Scientist: We're looking at an antibody Fv against the polymerase nucleotidyl transferase domain-containing protein from Candidatus Magnetominusculus xianensis. H: marks the heavy chain and L: the light; a residue with no prefix is the target's. Numbers run straight along each chain, not in an antibody scheme.
Target: MATRSNTTSKELLLKIKELQPELKKRFSVRSIGLFGSTATGLSNEQSDVDILVELDEPTFDHYMELKFRLEEALGCDVDLVLKDTLKPRLKPIIEKEVRYG
Starting design, heavy then light: VH: QVHLVQSGSELKKPGASVKVSCKASGYTYTHYLMKWVRQAPGQGLEWMGWIATKSGKPAYAQGFTGRFVFSLDTSVDTAFLEISSLKTEDTGIYYCATRFEFVIDKKSGQFVSVHVWGRGTLVTVSS VL: QSVLTQPPSASGTPGQSVNISCSGSSSNIGDNNVYWYQQLPGTAPKLLIYRNDQRPSGVPDRFSGSKSDTSASLAISGLRSEDEADYYCATQVFSEQTMLFGGGTKLTVL

Computed backbone of the complex, before any changes:
């Protein structure tokens, strides 16, 4: 009855919430959320986890190191997207869908 | 202090191989990403790619997906660049670079980071 | 054939100002942050500007960066002889997990 996708999304959000103090201090994360098929419950085991972030200091190092830290913590591949790089056409679509931790 | 120590200059003939090392040293630190940049004589900087220091997963920029291999020896915190089947156009200075991170106060979560480049390794390939 | 285009050279006299341009596209400079590196003769590059207009600690405020649309500019005011160096713009392309360098500009201080 409860989908494995919904349960997985909830588990991922809890992990992200637990990580937020660390992510803020180490990688300057201001906000972080799930979107895409993982957030909507349509994901399968081969889907990357789509994560939307805002960084106070969006350096190459912060972005890549955050991606690696999230992959380690979540145990899956992460497609990490900076909110400020979203194309104008995509931004309202993704922001409507995102579930913040 | 933290710094990156690169191996010394190399003189090679075409067709040989070379392995350049980049050792991270200093007191307690963390770093997640080692970057590699090439500079041919009289030319600009070229991004070669990176290697994740925890997983060992490399990524190569366009043009560096063949004869160039990034690797790690985590026991001595050293990254390597190996170039096989050397060509004369491989002559240049090879830099490694990273962001070091260390914790000042565990309870407050205060940390500091610093961006460091190695001094470069000159590789000369000539007949 | 660098994707990011810089003038190959620039010059000025001590005390003057100079601007070094960096032209790209929406997919690189337009969507992403710009960095500037200074390379003094015989040395490794040093980060001069990050995140379009921010200076690391120890970089004098006579160095400034800006970005508009698909172009970026490094301004150097109050030129000094020690500013004679090569200057590179760079941009990170997050979607490709990579960086791009400009071809470099050789600055001569007369």
């Amino acid at each position: 009855m409860a989908t494995r996708s919904n349960t997985t999304s909830k588990e991922l959000l809890l992990k992200i919430k637990e990580l937020q103090p660390e992510l803020k201090k180490r990688f300057s994360v201001r906000s972080i959320g799930l979107f895409g098929s993982t957030a909507t419950g349509l994901s399968n085991e081969q889907s990357d986890v789509d994560i939307l972030v805002e960084l106070d200091e969006p350096t190459f190092d912060h972005y890549m190191e955050l991606k690696f830290r999230l992959e380690e913590a979540l145990g899956c591949d992460v497609d990490l997207v900076l909110k400020d790089t979203l194309k104008p056409r995509l931004k309202p679509i993704i922001e409507k869908e995102v579930r913040y931790g | 202090q933290v710094h990156l120590v690169q191996s010394g200059s190399e003189l090679k003939k075409p067709g040989a191989s070379v392995k350049v090392s980049c050792k991270a040293s200093g007191y307690t630190y963390t770093h997640y990403l080692m970057k590699w940049v090439r500079q041919a004589p009289g030319q600009g900087l070229e991004w070669m790619g990176w290697i994740a220091t925890k997983s060992g997963k490399p990524a190569y920029a366009q043009g560096f997906t063949g004869r160039f291999v990034f690797s790690l020896d985590t026991s001595v915190d050293t990254a390597f660049l190996e170039i096989s089947s050397l060509k004369t156009e491989d002559t240049g200075i090879y830099y490694c670079a990273t962001r070091f991170e260390f914790v000042i106060d565990k309870k407050s979560g205060q940390f500091v980071s610093v961006h460091v480049w190695g001094r470069g390794t000159l590789v000369t390939v000539s007949s | 054939q660098s994707v990011l285009t810089q003038p190959p050279s620039a010059s000025g006299t001590p005390g003057q100002s100079v601007n070094i341009s960096c032209s790209g596209s929406s997919s690189n400079i337009g969507d992403n942050n710009v960095y500037w590196y200074q390379q003094l003769p015989g040395t490794a590059p040093k980060l001069l500007i990050y995140r379009n207009d921010q200076r690391p600690s120890g970089v004098p405020d006579r160095f400034s960066g800006s970005k508009s649309d698909t172009s970026a500019s490094l301004a150097i005011s109050g030129l000094r002889s020690e500013d004679e160096a090569d200057y590179y713009c760079a941009t990170q392309v997050f979607s490709e997990q990579t960086m791009l360098f400009g071809g470099g500009t050789k600055l001569t201080v007369l």
How does it sit?

Colleague: Mostly on a helical face with a loop beside it. H:L33 and H:W50 rest on F60, M64 and F68, a greasy patch. Charged pairs surround it: H:K35 with D61, H:R99 with E65, H:E101 with R26. H:F111 lies over K25 and R26. The light chain covers F60, Y63 and L82 with H:-facing loop residues L:Q92, L:F94 and L:M99. Nothing here has been tested at the bench: the structures and every effect on binding are a model's predictions.

Scientist: The first step pairs H:R99->H in CDR-H3 with L:Y35->A in CDR-L1. What happens?

Colleague: Predicted affinity falls sharply, so the working design stays as it is. H:R99 starts out against D61, in a salt bridge with E65; L:Y35 only grazes P58, T59 and F60. Neither replacement can be placed reliably. Histidine is shorter and mostly uncharged, so a weakened charge pairing is a likely reason, though the two mutations aren't separated.

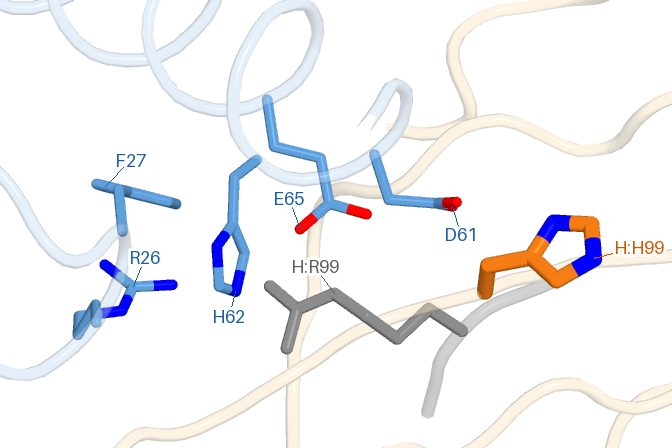
H:R99->H laid onto the earlier design's pose, with the old side chain gray, the new one orange and target residues R26, F27, D61, H62 and E65 blue. Only one of the repeated predictions is pictured each time, with dashes for its possible hydrogen bonds; the text follows the consensus of the predictions, so the two can differ.

Scientist: Next, H:Y32->V in CDR-H1, H:A52->V in CDR-H2 and L:M99->Y in CDR-L3, all together?

Colleague: That is a poorer predicted binder, and it is dropped. H:Y32 begins with a hydrogen bond to R26 and contact with E65, H:A52 touches F68, and L:M99 touches F60. The model gives no dependable position for the new side chains. Valine can't make the tyrosine's hydrogen bond, which may contribute, but the blame can't be divided.

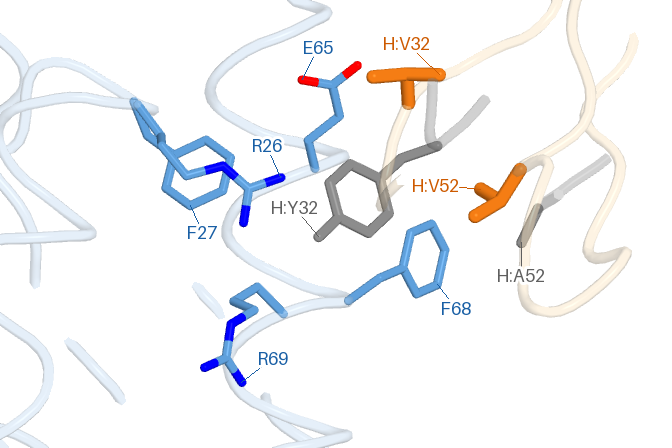
H:Y32->V and H:A52->V beside target residues R26, F27, E65, F68 and R69.

Scientist: And H:R99->H again, this time with L:M99->V?

Colleague: Inferior by the score, and by a wide margin; the working design is unchanged. The arginine's salt bridge with E65 and the methionine's contact with F60 are both at stake, and again the variant's pose can't be trusted. H:R99->H is common to both of its steps, which points towards the lost charge without proving it.

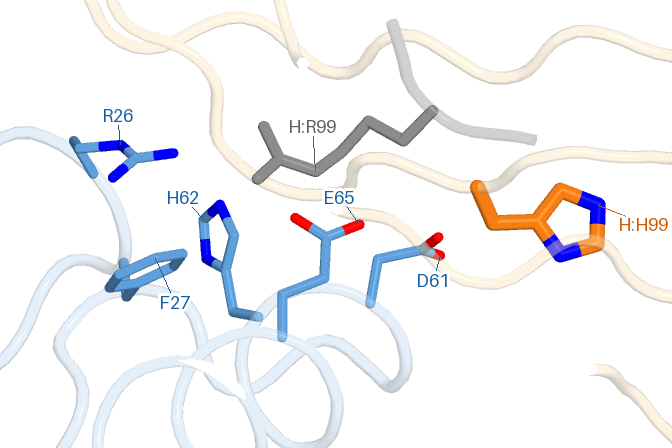
H:R99->H laid onto the earlier design's pose, near target residues R26, F27, D61, H62 and E65.

Scientist: What about H:Y32->S together with L:N33->R in CDR-L1?

Colleague: Predicted binding hardly moves, so neither mutation is carried forward. The serine gives up the bond to R26 and merely brushes E65 and F68. Across the interface, L:N33 has little contact, while the arginine's side chain hydrogen-bonds to the backbone of D56 and lies against P58. A loss on one side may be offsetting a gain on the other.

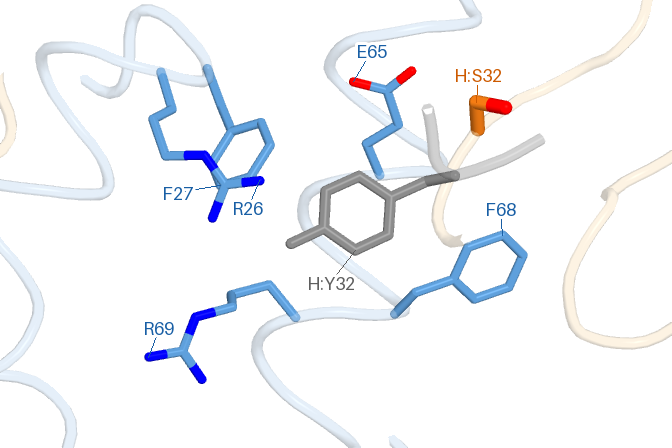
H:Y32->S beside target residues R26, F27, E65, F68 and R69.

Scientist: Now a single mutation in CDR-H3, H:E101->D?

Colleague: It's level with the working design, which stays. Aspartate keeps the salt bridge with R26, and also the awkward closeness to E65, another acid. Nearby, H:Y32 loses its hydrogen bond to R26 while H:T30 gains one. The preserved negative charge probably explains the even result.

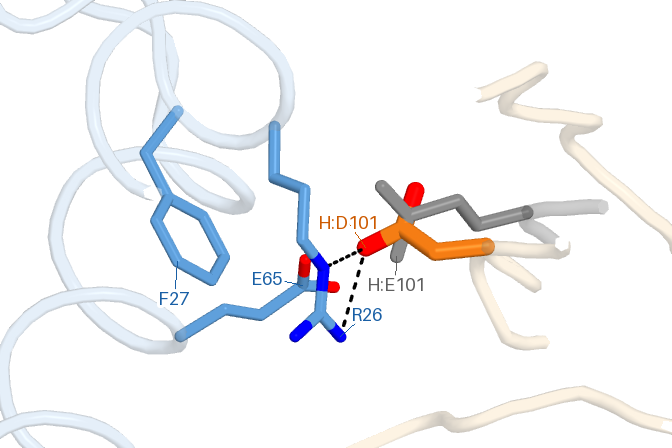
H:E101->D facing target residues R26, F27 and E65.

Scientist: Then H:K35->N in CDR-H1 with L:Y35->F in CDR-L1?

Colleague: This step is predicted to bind much more weakly, and is set aside. H:K35 reaches F60 and forms a salt bridge with D61; L:Y35 sits lightly by P58, T59 and F60. No trustworthy placement comes back for either newcomer. Asparagine has no charge to offer D61, a plausible cause, but the partner mutation isn't ruled out.

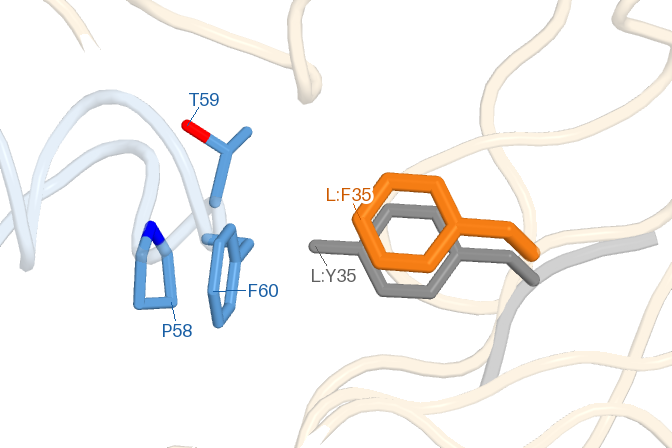
L:Y35->F laid onto the earlier design's pose, near target residues P58, T59 and F60.

Scientist: Two CDR-H3 and CDR-L3 mutations next: H:F111->Y and L:Q92->W?

Colleague: Predicted affinity rises, and both become part of the working design. H:Y111 still covers R26, though its contact with K25 goes. L:Q92 used its side chain to hydrogen-bond to the backbone of F60; the tryptophan trades that for pure packing against the F60 ring. A broad aromatic surface may suit that spot, but the pair shares the credit.

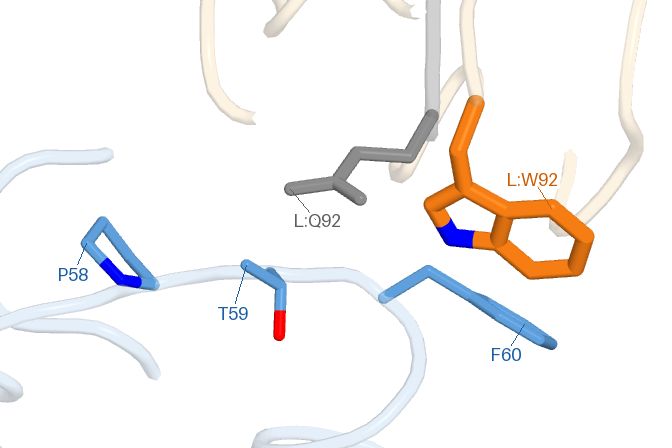
L:Q92->W beside target residues P58, T59 and F60.

Scientist: On that background, H:G109->Y in CDR-H3, alone?

Colleague: It's a better predicted binder, and the tyrosine is kept. Glycine hardly meets K25. The tyrosine lies against P21, E22 and K25, so the likely gain is simply a side chain where there was none. Being a lone mutation, it earns the credit itself.

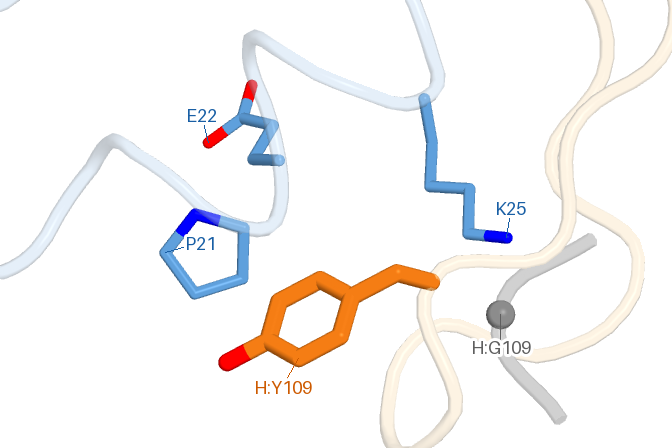
H:G109->Y beside target residues P21, E22 and K25.

Scientist: Could other side chains serve there? Say H:Y109->M with H:Y111->Q?

Colleague: Together they are predicted to impair binding badly, so both tyrosines remain. Those tyrosines cover P21, E22, K25 and R26 between them, and their replacements have no pose worth reading. Both mutations remove an aromatic ring, which may be what hurts.

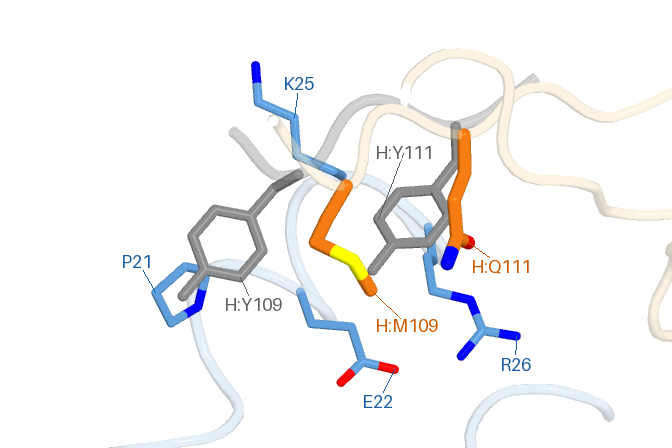
H:Y109->M and H:Y111->Q laid onto the earlier design's pose, near target residues P21, E22, K25 and R26.

Scientist: How about H:K107->P, H:Y109->F and L:W92->E?

Colleague: Worse by prediction, and not carried forward. H:K107 has no lasting target contact before or after. H:F109 slips to a light touch on K25, losing P21 and E22. L:E92 stays near T59 and F60, with its side chain hydrogen-bonded to the backbone of F60. Proline stiffens a loop and might shift its neighbours, but the step can't separate that from the other mutations.

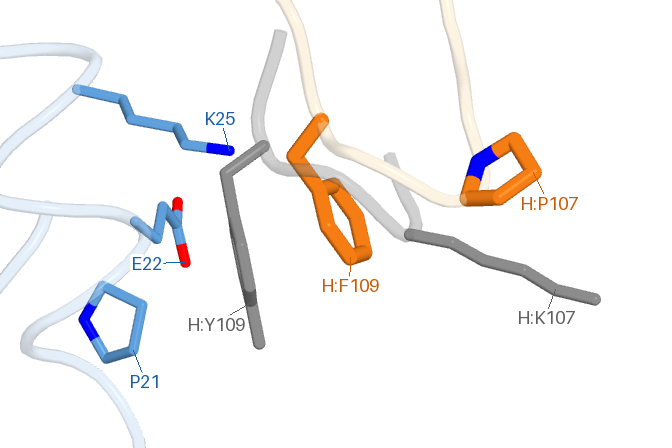
H:Y109->F and H:K107->P near target residues P21, E22 and K25.

Scientist: And H:Y32->H, H:R99->T and H:Y109->R?

Colleague: A far poorer predicted binder; the working design holds. Here H:Y32 hydrogen-bonds to R26 and E72, H:R99 pairs with E65, and H:Y109 covers P21, E22 and K25. None of the substitutes settles into a believable position. Threonine can't form the arginine's salt bridge, a probable part of the damage, though three mutations are tangled together.

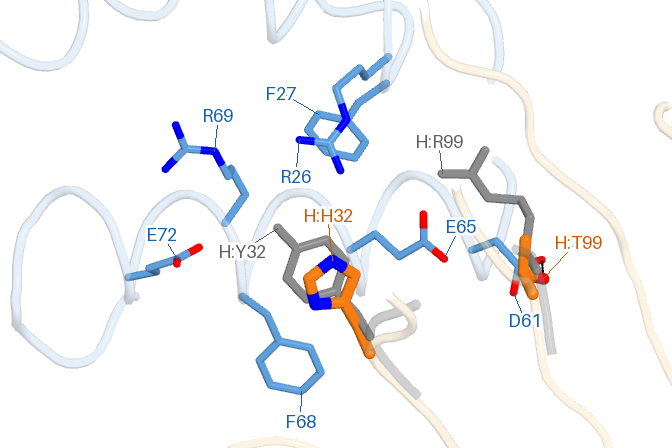
H:Y32->H and H:R99->T near target residues R26, F27, D61, E65, F68, R69 and E72.

Scientist: Back to CDR-L3, then: L:F94->I and L:Q97->L?

Colleague: This pair is predicted to bind more tightly, and it enters the working design. Isoleucine keeps the phenylalanine's contacts with Y63 and L82. Leucine lies loosely near F60, Y63 and M64, where glutamine only skimmed Y63. Greasy side chains probably suit these greasy neighbours better than a polar one. H:R99 also gains a side-chain hydrogen bond to the backbone of R26.

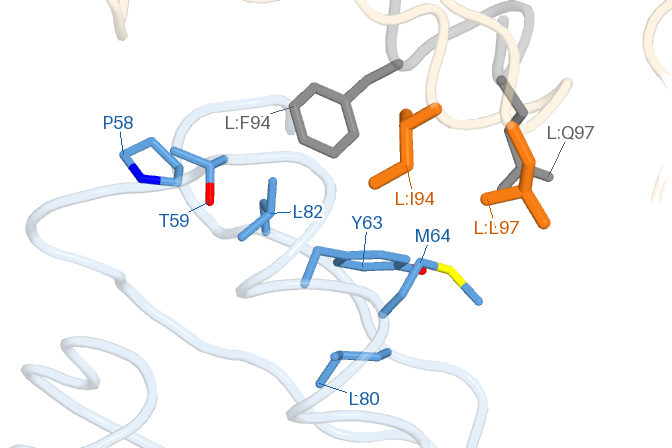
L:F94->I and L:Q97->L beside target residues P58, T59, Y63, M64, L80 and L82.

Scientist: What if H:Y109->K joins L:L97->V?

Colleague: Predicted affinity drops steeply, and the step is rejected. The lysine keeps only a faint contact with K25 and loses P21 and E22. The valine, by contrast, sits well against F60 and M64. That makes the heavy-chain mutation the likelier culprit, perhaps because two positive charges meet at K25.

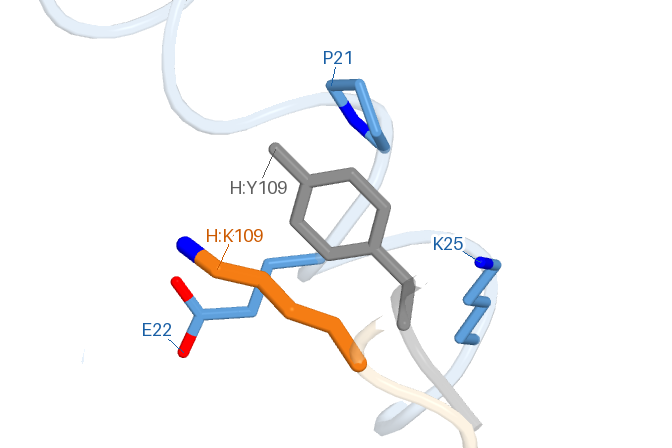
H:Y109->K near target residues P21, E22 and K25.

Scientist: Three in CDR-H3: H:F102->D, H:Y109->F and H:H115->Y?

Colleague: Superior by the score, so all three are carried forward. H:102 has no steady target contact either way. H:F109 stays on P21 and E22 but leaves K25. H:H115 touched only D61; the tyrosine adds hydrogen bonds to T59 and H62 and rests on T59 as well. Those new contacts at H:115 are the clearest candidate for the gain, but it belongs to the set.

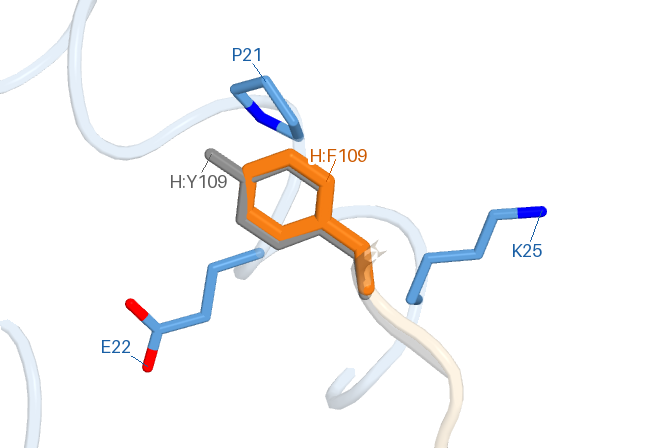
H:Y109->F beside target residues P21, E22 and K25.

Scientist: Now H:T98->R, H:R99->Y and H:F109->Y?

Colleague: Predicted binding is much weaker, and the working design stands. H:R99 holds the salt bridge with E65 and hydrogen bonds to H62 and the backbone of R26; H:T98 just grazes D61. The new side chains have no reliable pose. Tyrosine can't carry the arginine's charge, which probably matters, although the step doesn't isolate it.

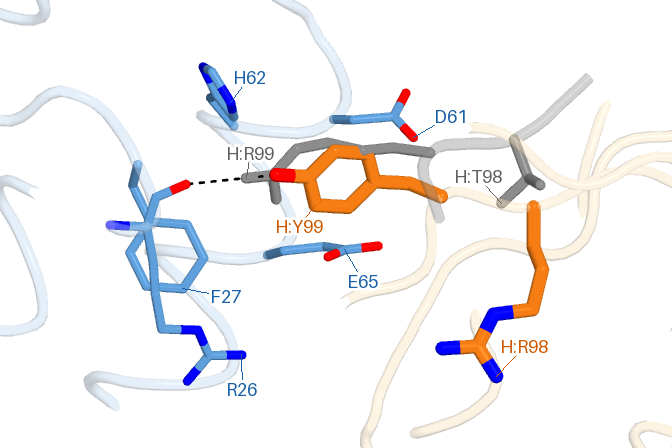
H:R99->Y and H:T98->R laid near target residues R26, F27, D61, H62 and E65.

Scientist: So which design comes out on top?

Colleague: The one with H:F102->D, H:G109->F, H:F111->Y, H:H115->Y, L:Q92->W, L:F94->I and L:Q97->L. It is predicted to bind far better than the start, with a confidently modelled interface.
Best design, heavy then light: VH: QVHLVQSGSELKKPGASVKVSCKASGYTYTHYLMKWVRQAPGQGLEWMGWIATKSGKPAYAQGFTGRFVFSLDTSVDTAFLEISSLKTEDTGIYYCATRFEDVIDKKSFQYVSVYVWGRGTLVTVSS VL: QSVLTQPPSASGTPGQSVNISCSGSSSNIGDNNVYWYQQLPGTAPKLLIYRNDQRPSGVPDRFSGSKSDTSASLAISGLRSEDEADYYCATWVISELTMLFGGGTKLTVL

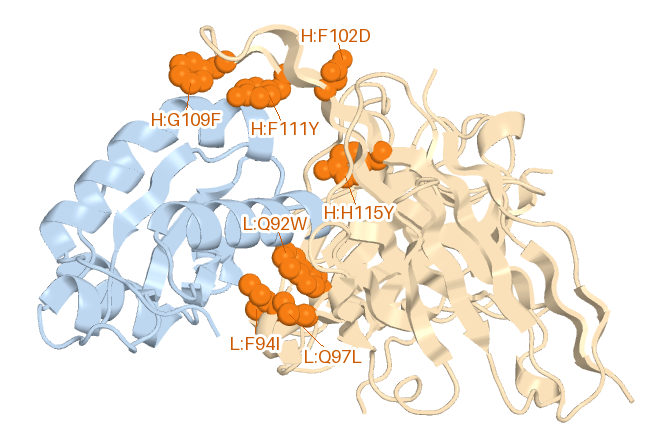
The whole final complex, target pale blue and binder pale orange, with the side chains that differ from the start as orange spheres.

Scientist: What does this target want from a binder?

Colleague: The predictions favor matching its charges around a greasy centre. Keep a positive charge at H:99 for E65: histidine, threonine and tyrosine all appear in steps that fall far behind, though always with companions. H:K35 opposite D61 looks similar, on the evidence of one paired step. H:101 wants an acid for R26, and glutamate and aspartate do equally well.

At H:109, an aromatic side chain suits P21 and E22. Tyrosine helps by itself; phenylalanine appears in one losing step and one winning one, so its effect depends on its company or is unclear. Avoid lysine or arginine there, near K25; methionine also sits in a failed step. H:Y111 over R26 and H:Y115 by T59 and H62 look useful, but both arrive alongside other mutations.

On the light chain, the favored choices are a broad aromatic at L:92 against F60 and greasy side chains at L:94 and L:97 near Y63, M64 and L82. H:L33 and H:W50 hold the greasy centre throughout, but are never varied. H:32 remains open: serine breaks even alongside L:N33->R, while valine and histidine occur only in losing combinations.